# Reading a nanobody interface against lipoate–protein ligase, one mutation at a time

The target was lipoate–protein ligase, an enzyme that attaches lipoate to other proteins; the chain used may be only one of its domains. The binder was a nanobody, numbered here simply by position along the chain.

Target sequence: MYYGEFKAPKGVIKVSLALTGGVISEIHLSGDFFMYPEEALDDLEQLLVGAKAERAELSKLIEHFYEQRQIQAPMLTPDCFVEAIMRAVRR

Starting nanobody: QVQLVESGGGLVQPGGSLRLSCAASRSLSSLFLLGWYRQAPGKERESVASHFLGGTKLYADSVKGRFTISRDNAKNTVYLQMNSLKPEDTAVYYCTTIERESLEDSWGQGTQVTVSS

Structure prediction before any mutation:
Amino acid sequence: MYYGEFKAPKGVIKVSLALTGGVISEIHLSGDFFMYPEEALDDLEQLLVGAKAERAELSKLIEHFYEQRQIQAPMLTPDCFVEAIMRAVRR
Amino acid sequence: QVQLVESGGGLVQPGGSLRLSCAASRSLSSLFLLGWYRQAPGKERESVASHFLGGTKLYADSVKGRFTISRDNAKNTVYLQMNSLKPEDTAVYYCTTIERESLEDSWGQGTQVTVSS
């Protein structure tokens, strides 16, 4: 299991993940931040399984997720999640 | 470049159903995201449903429980089953995909759905 954190202005994103062949096989997202809709974080965890642990693919996926779910997360952008994930895989 | 061709749009009464089809020029397994967007006159285009490569499906809140996205890999075709249609569903519906290798977006020409008495 890989672990990473990203400290945003209004919270911390914590990432725990496993890789198989450079692809995310398991991921858990947690932290101290606001995100609406409430259940969105579970959806984000599910859709990240099967993604390559690469910045470009993760950025595209999470940006689409934010648009699809009309995410409201003050000062917590898709790049915050991408950075947290990339910090986890680099360790 | 992936070519996408939509079909199945038309005029339907409120409460009715339609199934949209989107034929892709490439194997669906090479496509990272398969989705449906819609644009009503005077409004911004909005995401309706997405089918991710890993199997996850996401829907706009306004269509949850009424619309279902699905795929047929053998036919390289993506579907949007639309039930319990409302006048607010009236829009041009676009099939979209992201090719995994290039991460480039591809869009169909759109198909009109009109829900009216």
């Amino acid at each position: 299991m890989y672990y990473g954190e990203f400290k945003a202005p209004k919270g911390v994103i914590k990432v725990s993940l496993a890789l198989t062949g450079g692809v995310i096989s398991e991921i858990h997202l947690s932290g101290d931040f606001f995100m609406y809709p409430e259940e969105a974080l579970d959806d984000l965890e599910q859709l990240l399984v099967g993604a390559k642990a690469e910045r470009a693919e993760l950025s595209k996926l999470i940006e689409h997720f934010y648009e699809q779910r009309q995410i409201q997360a003050p000062m917590l952008t898709p790049d915050c999640f991408v950075e947290a994930i990339m910090r986890a895989v680099r360790r | 470049q992936v070519q996408l061709v939509e079909s199945g749009g038309g005029l339907v009464q409120p409460g009715g159903s339609l199934r949209l089809s989107c034929a892709a020029s490439r194997s669906l397994s090479s496509l990272f995201l398969l989705g449906w967007y819609r644009q009503a006159p005077g409004k911004e285009r909005e995401s309706v449903a997405s089918h991710f490569l890993g199997g996850t499906k996401l829907y706009a809140d306004s269509v949850k429980g009424r619309f279902t996205i699905s795929r047929d890999n053998a036919k390289n075709t993506v579907y949007l089953q639309m039930n319990s249609l409302k006048p607010e569903d009236t829009a041009v519906y676009y099939c979209t995909t992201i090719e995994r290798e290039s991460l480039e977006d591809s869009w169909g020409q759109g198909t009109q759905v009109t829900v009216s008495s």

All structures and outcomes below were computed from modelled interfaces; nothing was measured in the laboratory.

## The surface and the loops that met it

The site was mostly helical, with a short loop at V49, G50, A51 and K52. Greasy target residues (L47, A56, L61, F65) lay among acids (E39, D43, E57), bases (K52, K60, R69) and the polar H64, Q46 and Q68.

In the starting model, binder F32 in CDR1 lay against target E57 and L61. CDR2 supplied F52, T56 and L58, and CDR3 supplied L103 and two charged residues: R100, paired with target E57, and D105, paired with target K60. Each trial changed the running best, which at first was this starting design.

## CDR2 on the helices: positions 58 and 52

Trial 1 was L58Q, in CDR2. Against the ligase, the mutation was predicted to be unfavorable. L58 had rested on target D43, F65 and Q68, while the model gave Q58 no reliable placement. A likely reason is that polar glutamine was a poor substitute for a greasy side chain beside F65. The running best stayed as it was.

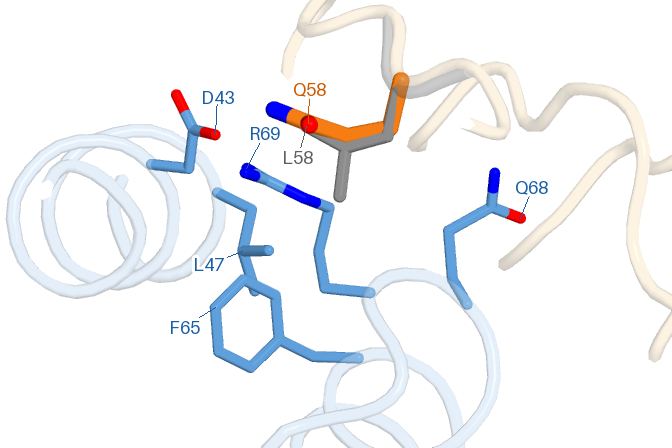
L58Q laid onto the earlier design's pose, with the old side chain gray, the new one orange, and target residues D43, L47, F65, Q68 and R69 blue. Dashes in these pictures mark polar contacts in a single prediction; the text counts only contacts that most of the models share.

Trial 2 was F52I, also in CDR2. Carrying it, the binder was predicted to bind about like the running best. F52 had touched target L47, L61 and H64; I52 kept the two leucines but not H64, and nearby L58 lost D43 and F65. Isoleucine is still greasy, which may be why little changed. It was not carried forward.

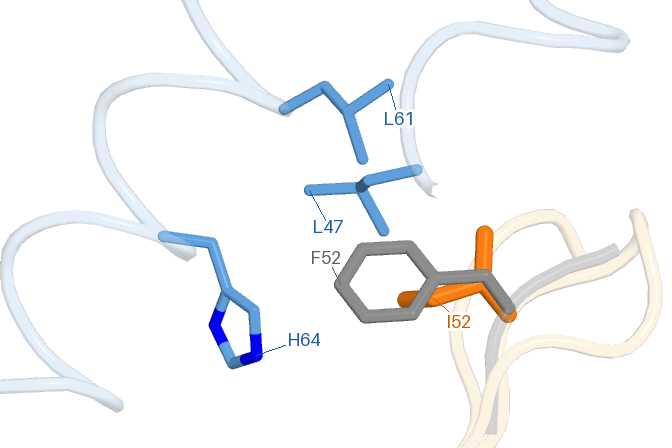
F52I beside target residues L47, L61 and H64.

Trial 3 returned to position 58 with L58V. The variant was compared with the running best, and its predicted binding was judged worse. Valine is greasy like leucine but shorter, and the model could not place it dependably against D43, F65 and Q68. Lost reach is a plausible cause. L58 was kept.

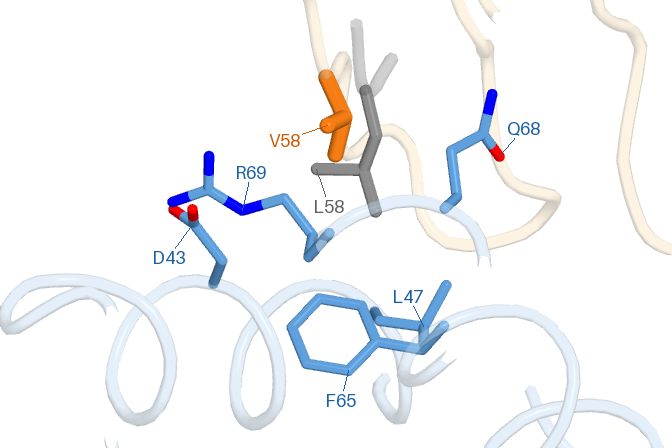
L58V beside target residues D43, L47, F65, Q68 and R69.

## CDR3 at A56, then several loops together

Trial 4 was L103G, in CDR3. Against the ligase, it was predicted to be strongly unfavorable. L103 had covered target A56; glycine has no side chain to do so, and its position was uncertain in the model. The missing greasy surface probably mattered. L103 was kept.

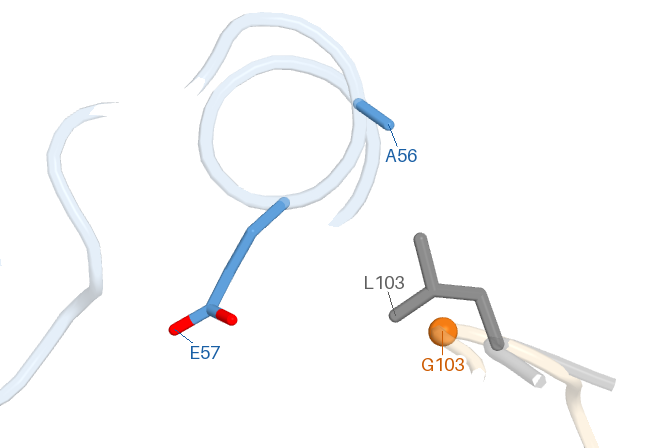
L103G beside target residues A56 and E57.

Trial 5 combined F32R in CDR1, F52H and L58F in CDR2, and D105E in CDR3. Carrying all four, the binder was predicted to bind far worse than the running best. The originals had covered E57, L61, L47, H64, D43, F65 and Q68 and paired D105 with K60, but none of the replacements was placed reliably. The trial could not say which mutation did the harm, and none was kept.

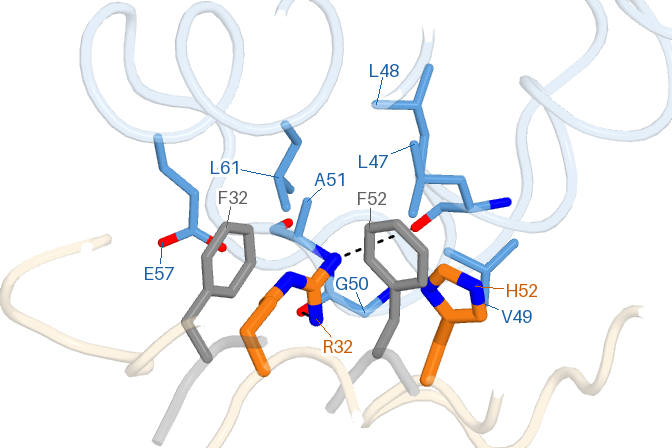
F32R and F52H, with target residues L47, L48, V49, G50, A51, E57 and L61.

## CDR2 again: positions 56, 50 and 52

Trial 6 was T56N, in CDR2. Scored against the running best, the variant was judged about equivalent in predicted binding. T56 had made a hydrogen bond to the backbone of target Q46 and rested on L47. N56 kept that bond but rested on Q46 instead. Both side chains are polar, which may explain the small effect. T56 stayed.

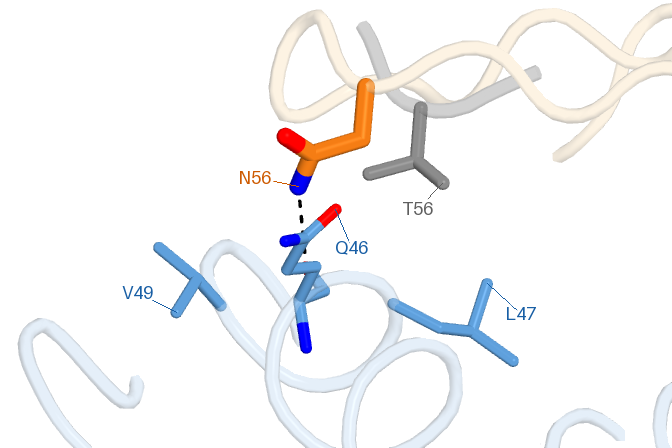
T56N beside target residues Q46, L47 and V49.

Trial 7 combined S50D, F52K, L58V and Y59R, all in CDR2. Against the ligase, the set was predicted to be unfavorable. S50 had hydrogen-bonded to target H64 and Q68, F52 and L58 had supplied greasy contact, and Y59 had only grazed Q68 and R69. No replacement had a trustworthy position, so the contacts could not divide the blame. All four were dropped.

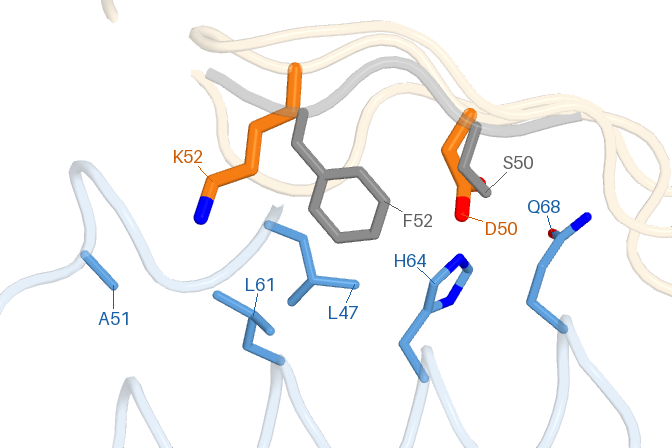
S50D and F52K laid onto the earlier design's pose, with target residues L47, A51, L61, H64 and Q68.

Trial 8 was F52Y. Carrying it, the binder was predicted to bind better than the running best. Y52 stayed against target L47 and L61, and where F52 had rested on H64, it formed a hydrogen bond. Tyrosine keeps phenylalanine's aromatic ring and adds a polar hydroxyl, which probably suited a site both greasy and polar. F52Y was carried forward.

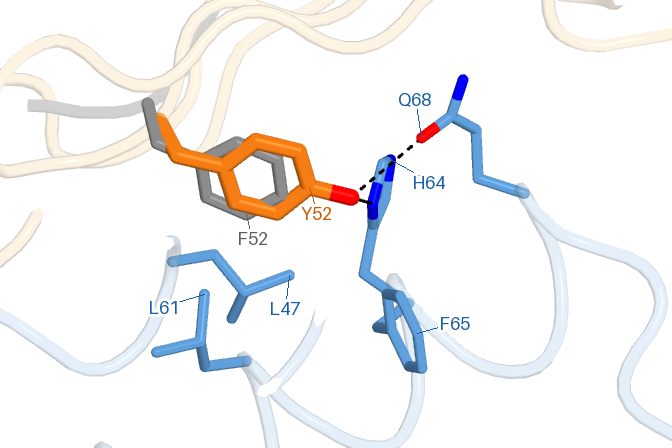
F52Y beside target residues L47, L61, H64, F65 and Q68.

## CDR1 at E57 and L61, and its CDR2 neighbors

Trial 9 was F32L, in CDR1. The variant was scored against the running best, and its predicted binding was judged far better. L32 kept target E57 and L61 but gave up K60, while binder R100 gained contact with E57 and Y37 lost a hydrogen bond to H64. Leucine is smaller yet still greasy, but these modest shifts did not explain so large a gain. F32L joined F52Y in the running best.

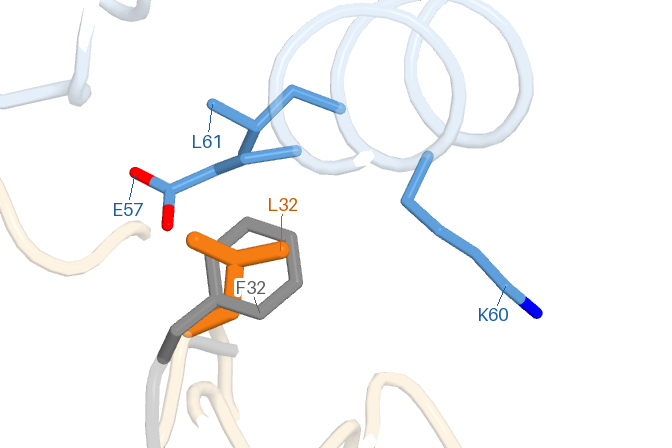
F32L beside target residues E57, K60 and L61.

Trial 10 was Y52R. Against the ligase, it was predicted to be strongly unfavorable. R52 made hydrogen bonds to the backbone of target L47 and V49 and still touched L47, G50 and L61, but the bond to H64 was gone. Replacing an aromatic ring with a charged chain may have cost more than the new bonds returned. Y52 was kept.

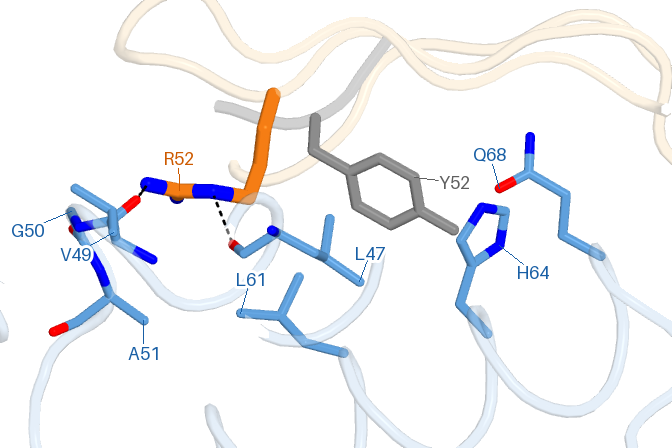
Y52R beside target residues L47, V49, G50, A51, L61, H64 and Q68.

Trial 11 combined S29A and S30D in CDR1 with L53I and T56A in CDR2. Carrying all four, the binder was predicted to bind better than the running best. Positions 29 and 30 had no lasting target contact before or after. I53 stayed on target G50, and A56 stayed on Q46 and L47 without the old hydrogen bond to Q46. Elsewhere, Y52 switched its hydrogen bond from H64 to Q68, and I98 reached H64. The contacts did not reveal which mutation helped. All four were carried forward.

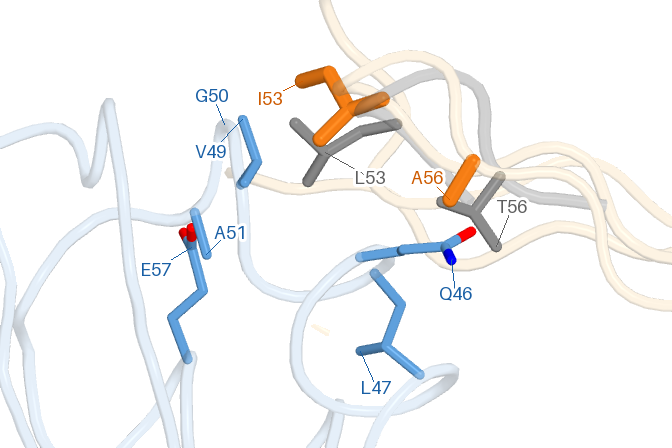
L53I and T56A, with target residues Q46, L47, V49, G50, A51 and E57.

Trial 12 was L33K, in CDR1. Scored against the running best, the variant was judged about equivalent in predicted binding. L33 had rested on target H64; K33 instead hydrogen-bonded to Q68. One contact for another may account for the near-tie. L33 stayed.

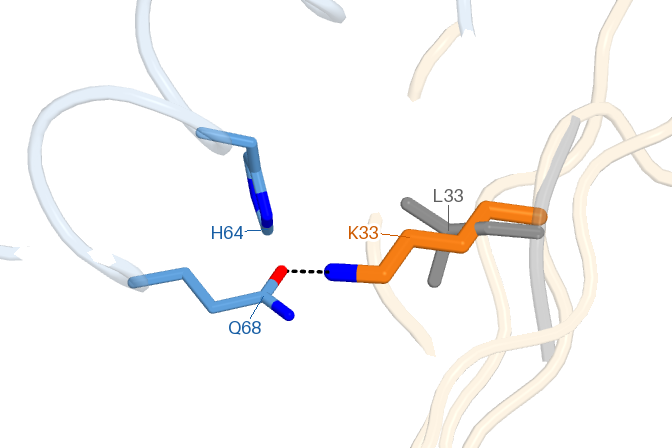
L33K beside target residues H64 and Q68.

## CDR3 and CDR2 around A56, L47 and K60

Trial 13 was L103A. Against the ligase, it was predicted to be unfavorable. By now L103 touched target A56, E57 and K60, and A103 kept only K60. Alanine is greasy but small, so reduced coverage is the likely reason. L103 was kept.

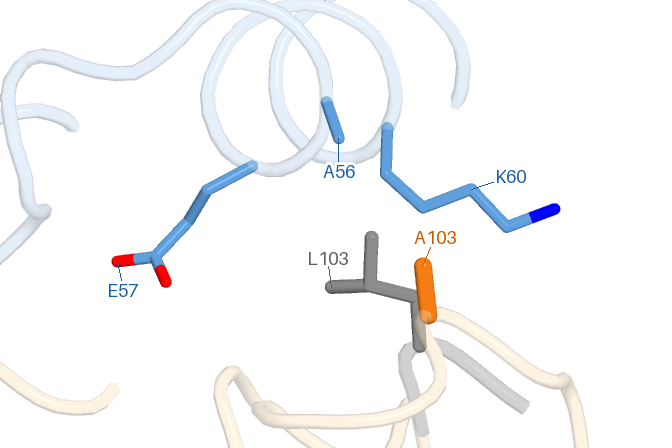
L103A beside target residues A56, E57 and K60.

Trial 14 was L58F. Carrying it, the binder was predicted to bind about like the running best. L58 had lain on target D43 and F65; F58 lay on D43 and L47. Both side chains are large and greasy, which may be why the swap was nearly neutral. L58 stayed.

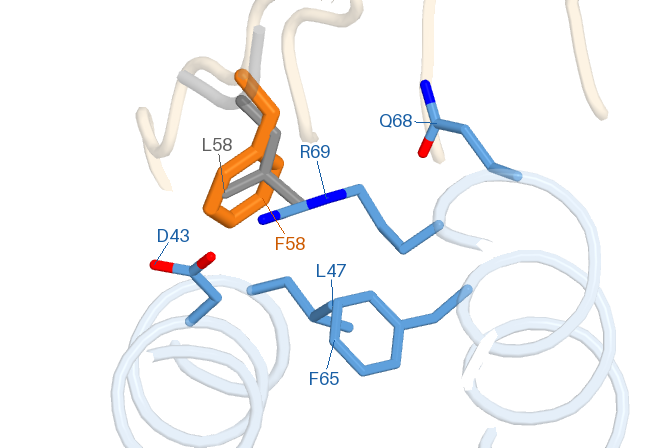
L58F beside target residues D43, L47, F65, Q68 and R69.

Trial 15 was A56V. The variant was scored against the running best, and its predicted binding was judged worse. V56 still touched target Q46 and L47, but binder I53 lost G50 and I98 lost H64. Valine's extra bulk may have disturbed these neighbors, though the contacts did not prove it. A56 was kept.

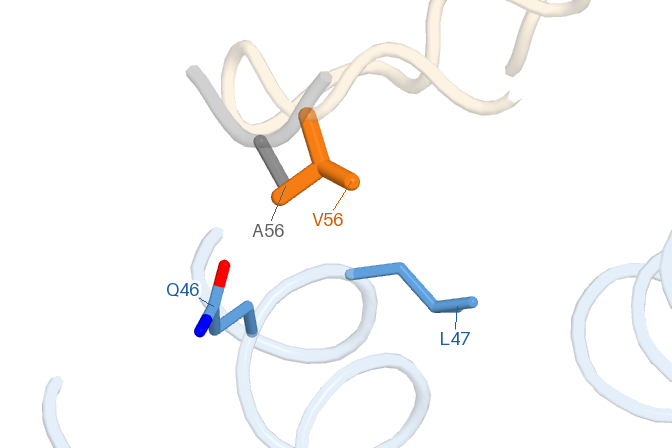
A56V beside target residues Q46 and L47.

Trial 16 combined S50P, Y52D and I53L in CDR2 with D105R in CDR3. Against the ligase, the set was predicted to be strongly unfavorable. P50 lost the hydrogen bond to target Q68, D52 kept L47 but not L61 or Q68, and L53 merely brushed V49 and G50. R105, now basic like K60, lost the salt bridge to it. The separate costs could not be told apart, and nothing was kept.

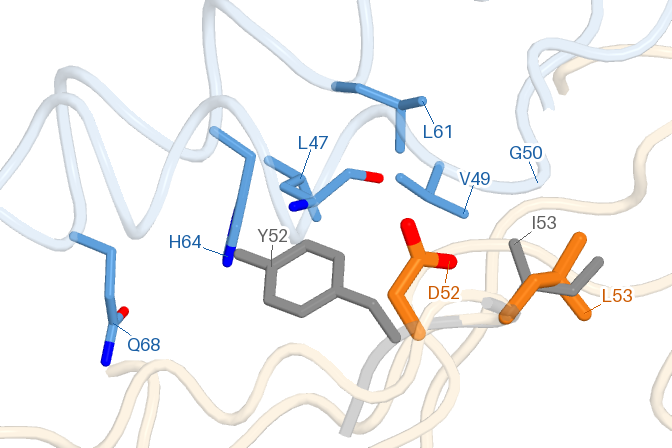
Y52D and I53L, with target residues L47, V49, G50, L61, H64 and Q68.

Trial 17 combined Y52F, A56S and K57T in CDR2 with I98V in CDR3. Carrying them, the binder was predicted to bind worse than the running best. F52 gained target H64 but lost the hydrogen bond to Q68, S56 lost L47, and V98 lost H64. Position 57 had no steady contact either way. No single mutation could be blamed, and all were dropped.

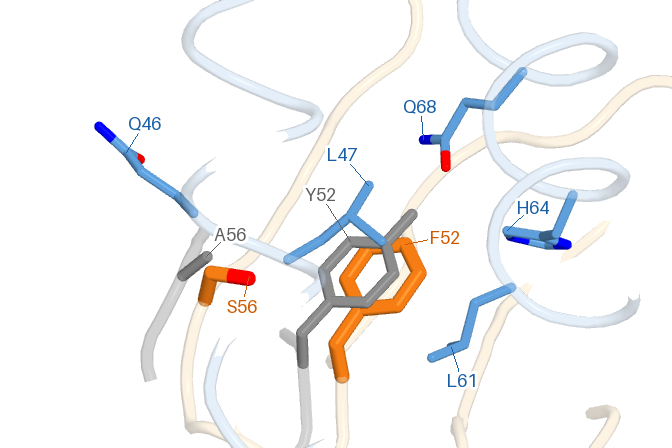
Y52F and A56S, with target residues Q46, L47, L61, H64 and Q68.

Trial 18 was L103D. Scored against the running best, the variant was judged worse in predicted binding. D103 had no lasting target contact, and D105 lost its salt bridge to K60, although the backbones of E99 and R100 gained hydrogen bonds to K60. Swapping a greasy side chain for a charged one probably forfeited the coverage L103 gave. L103 was kept.

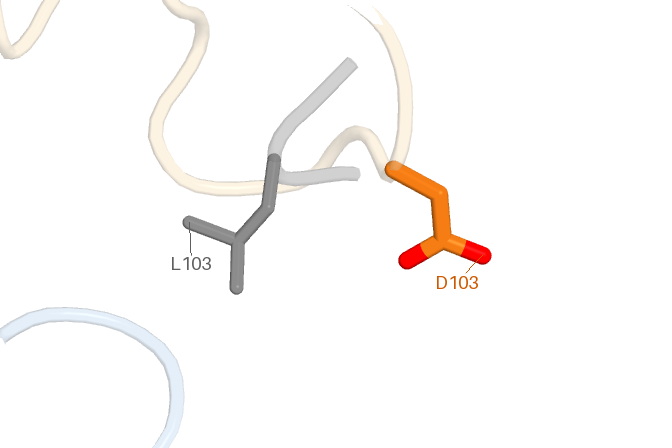
L103D, with the old binder laid onto the new pose and no target residue close enough to be drawn.

The best design overall was therefore the one reached in trial 11, carrying S29A, S30D, F32L, F52Y, L53I and T56A. It was predicted to bind far better than the starting nanobody.

Final nanobody: QVQLVESGGGLVQPGGSLRLSCAASRSLADLLLLGWYRQAPGKERESVASHYIGGAKLYADSVKGRFTISRDNAKNTVYLQMNSLKPEDTAVYYCTTIERESLEDSWGQGTQVTVSS

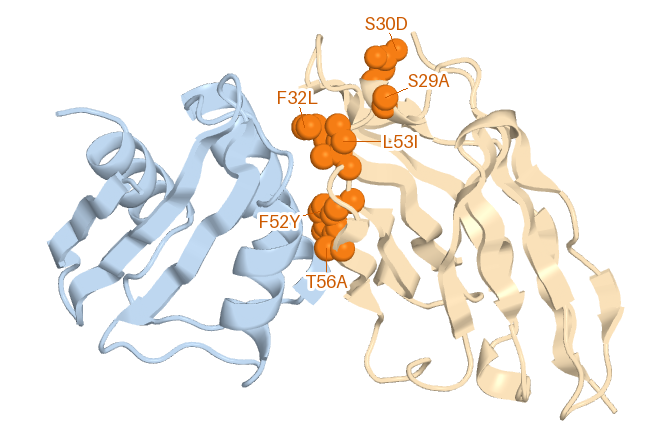
The whole final complex, with the target pale blue, the binder pale orange, and the side chains that differ from the start shown as orange spheres.

## What this target wants from a binder

The predictions favored a greasy core with polar and charged partners around it. At position 52, facing L47 and L61, tyrosine did best; isoleucine matched the original phenylalanine, and arginine alone was strongly disfavored. At position 32, leucine was much preferred to phenylalanine, for reasons the contacts left open.

Position 58 favored a large greasy side chain, leucine or phenylalanine, over valine or glutamine. Position 103 favored leucine: glycine, alanine and aspartate each did worse alone.

Position 56, beside Q46 and L47, seemed to suit alanine, and valine was disfavored there, but alanine's own benefit was never isolated. Position 33 accepted leucine or lysine about equally.

Keeping D105 opposite K60 and S50 near Q68 looks prudent, but both were changed only within groups. R100, opposite E57, was never tested. The clearest things to avoid are trimming L103, shortening L58, and putting arginine at position 52.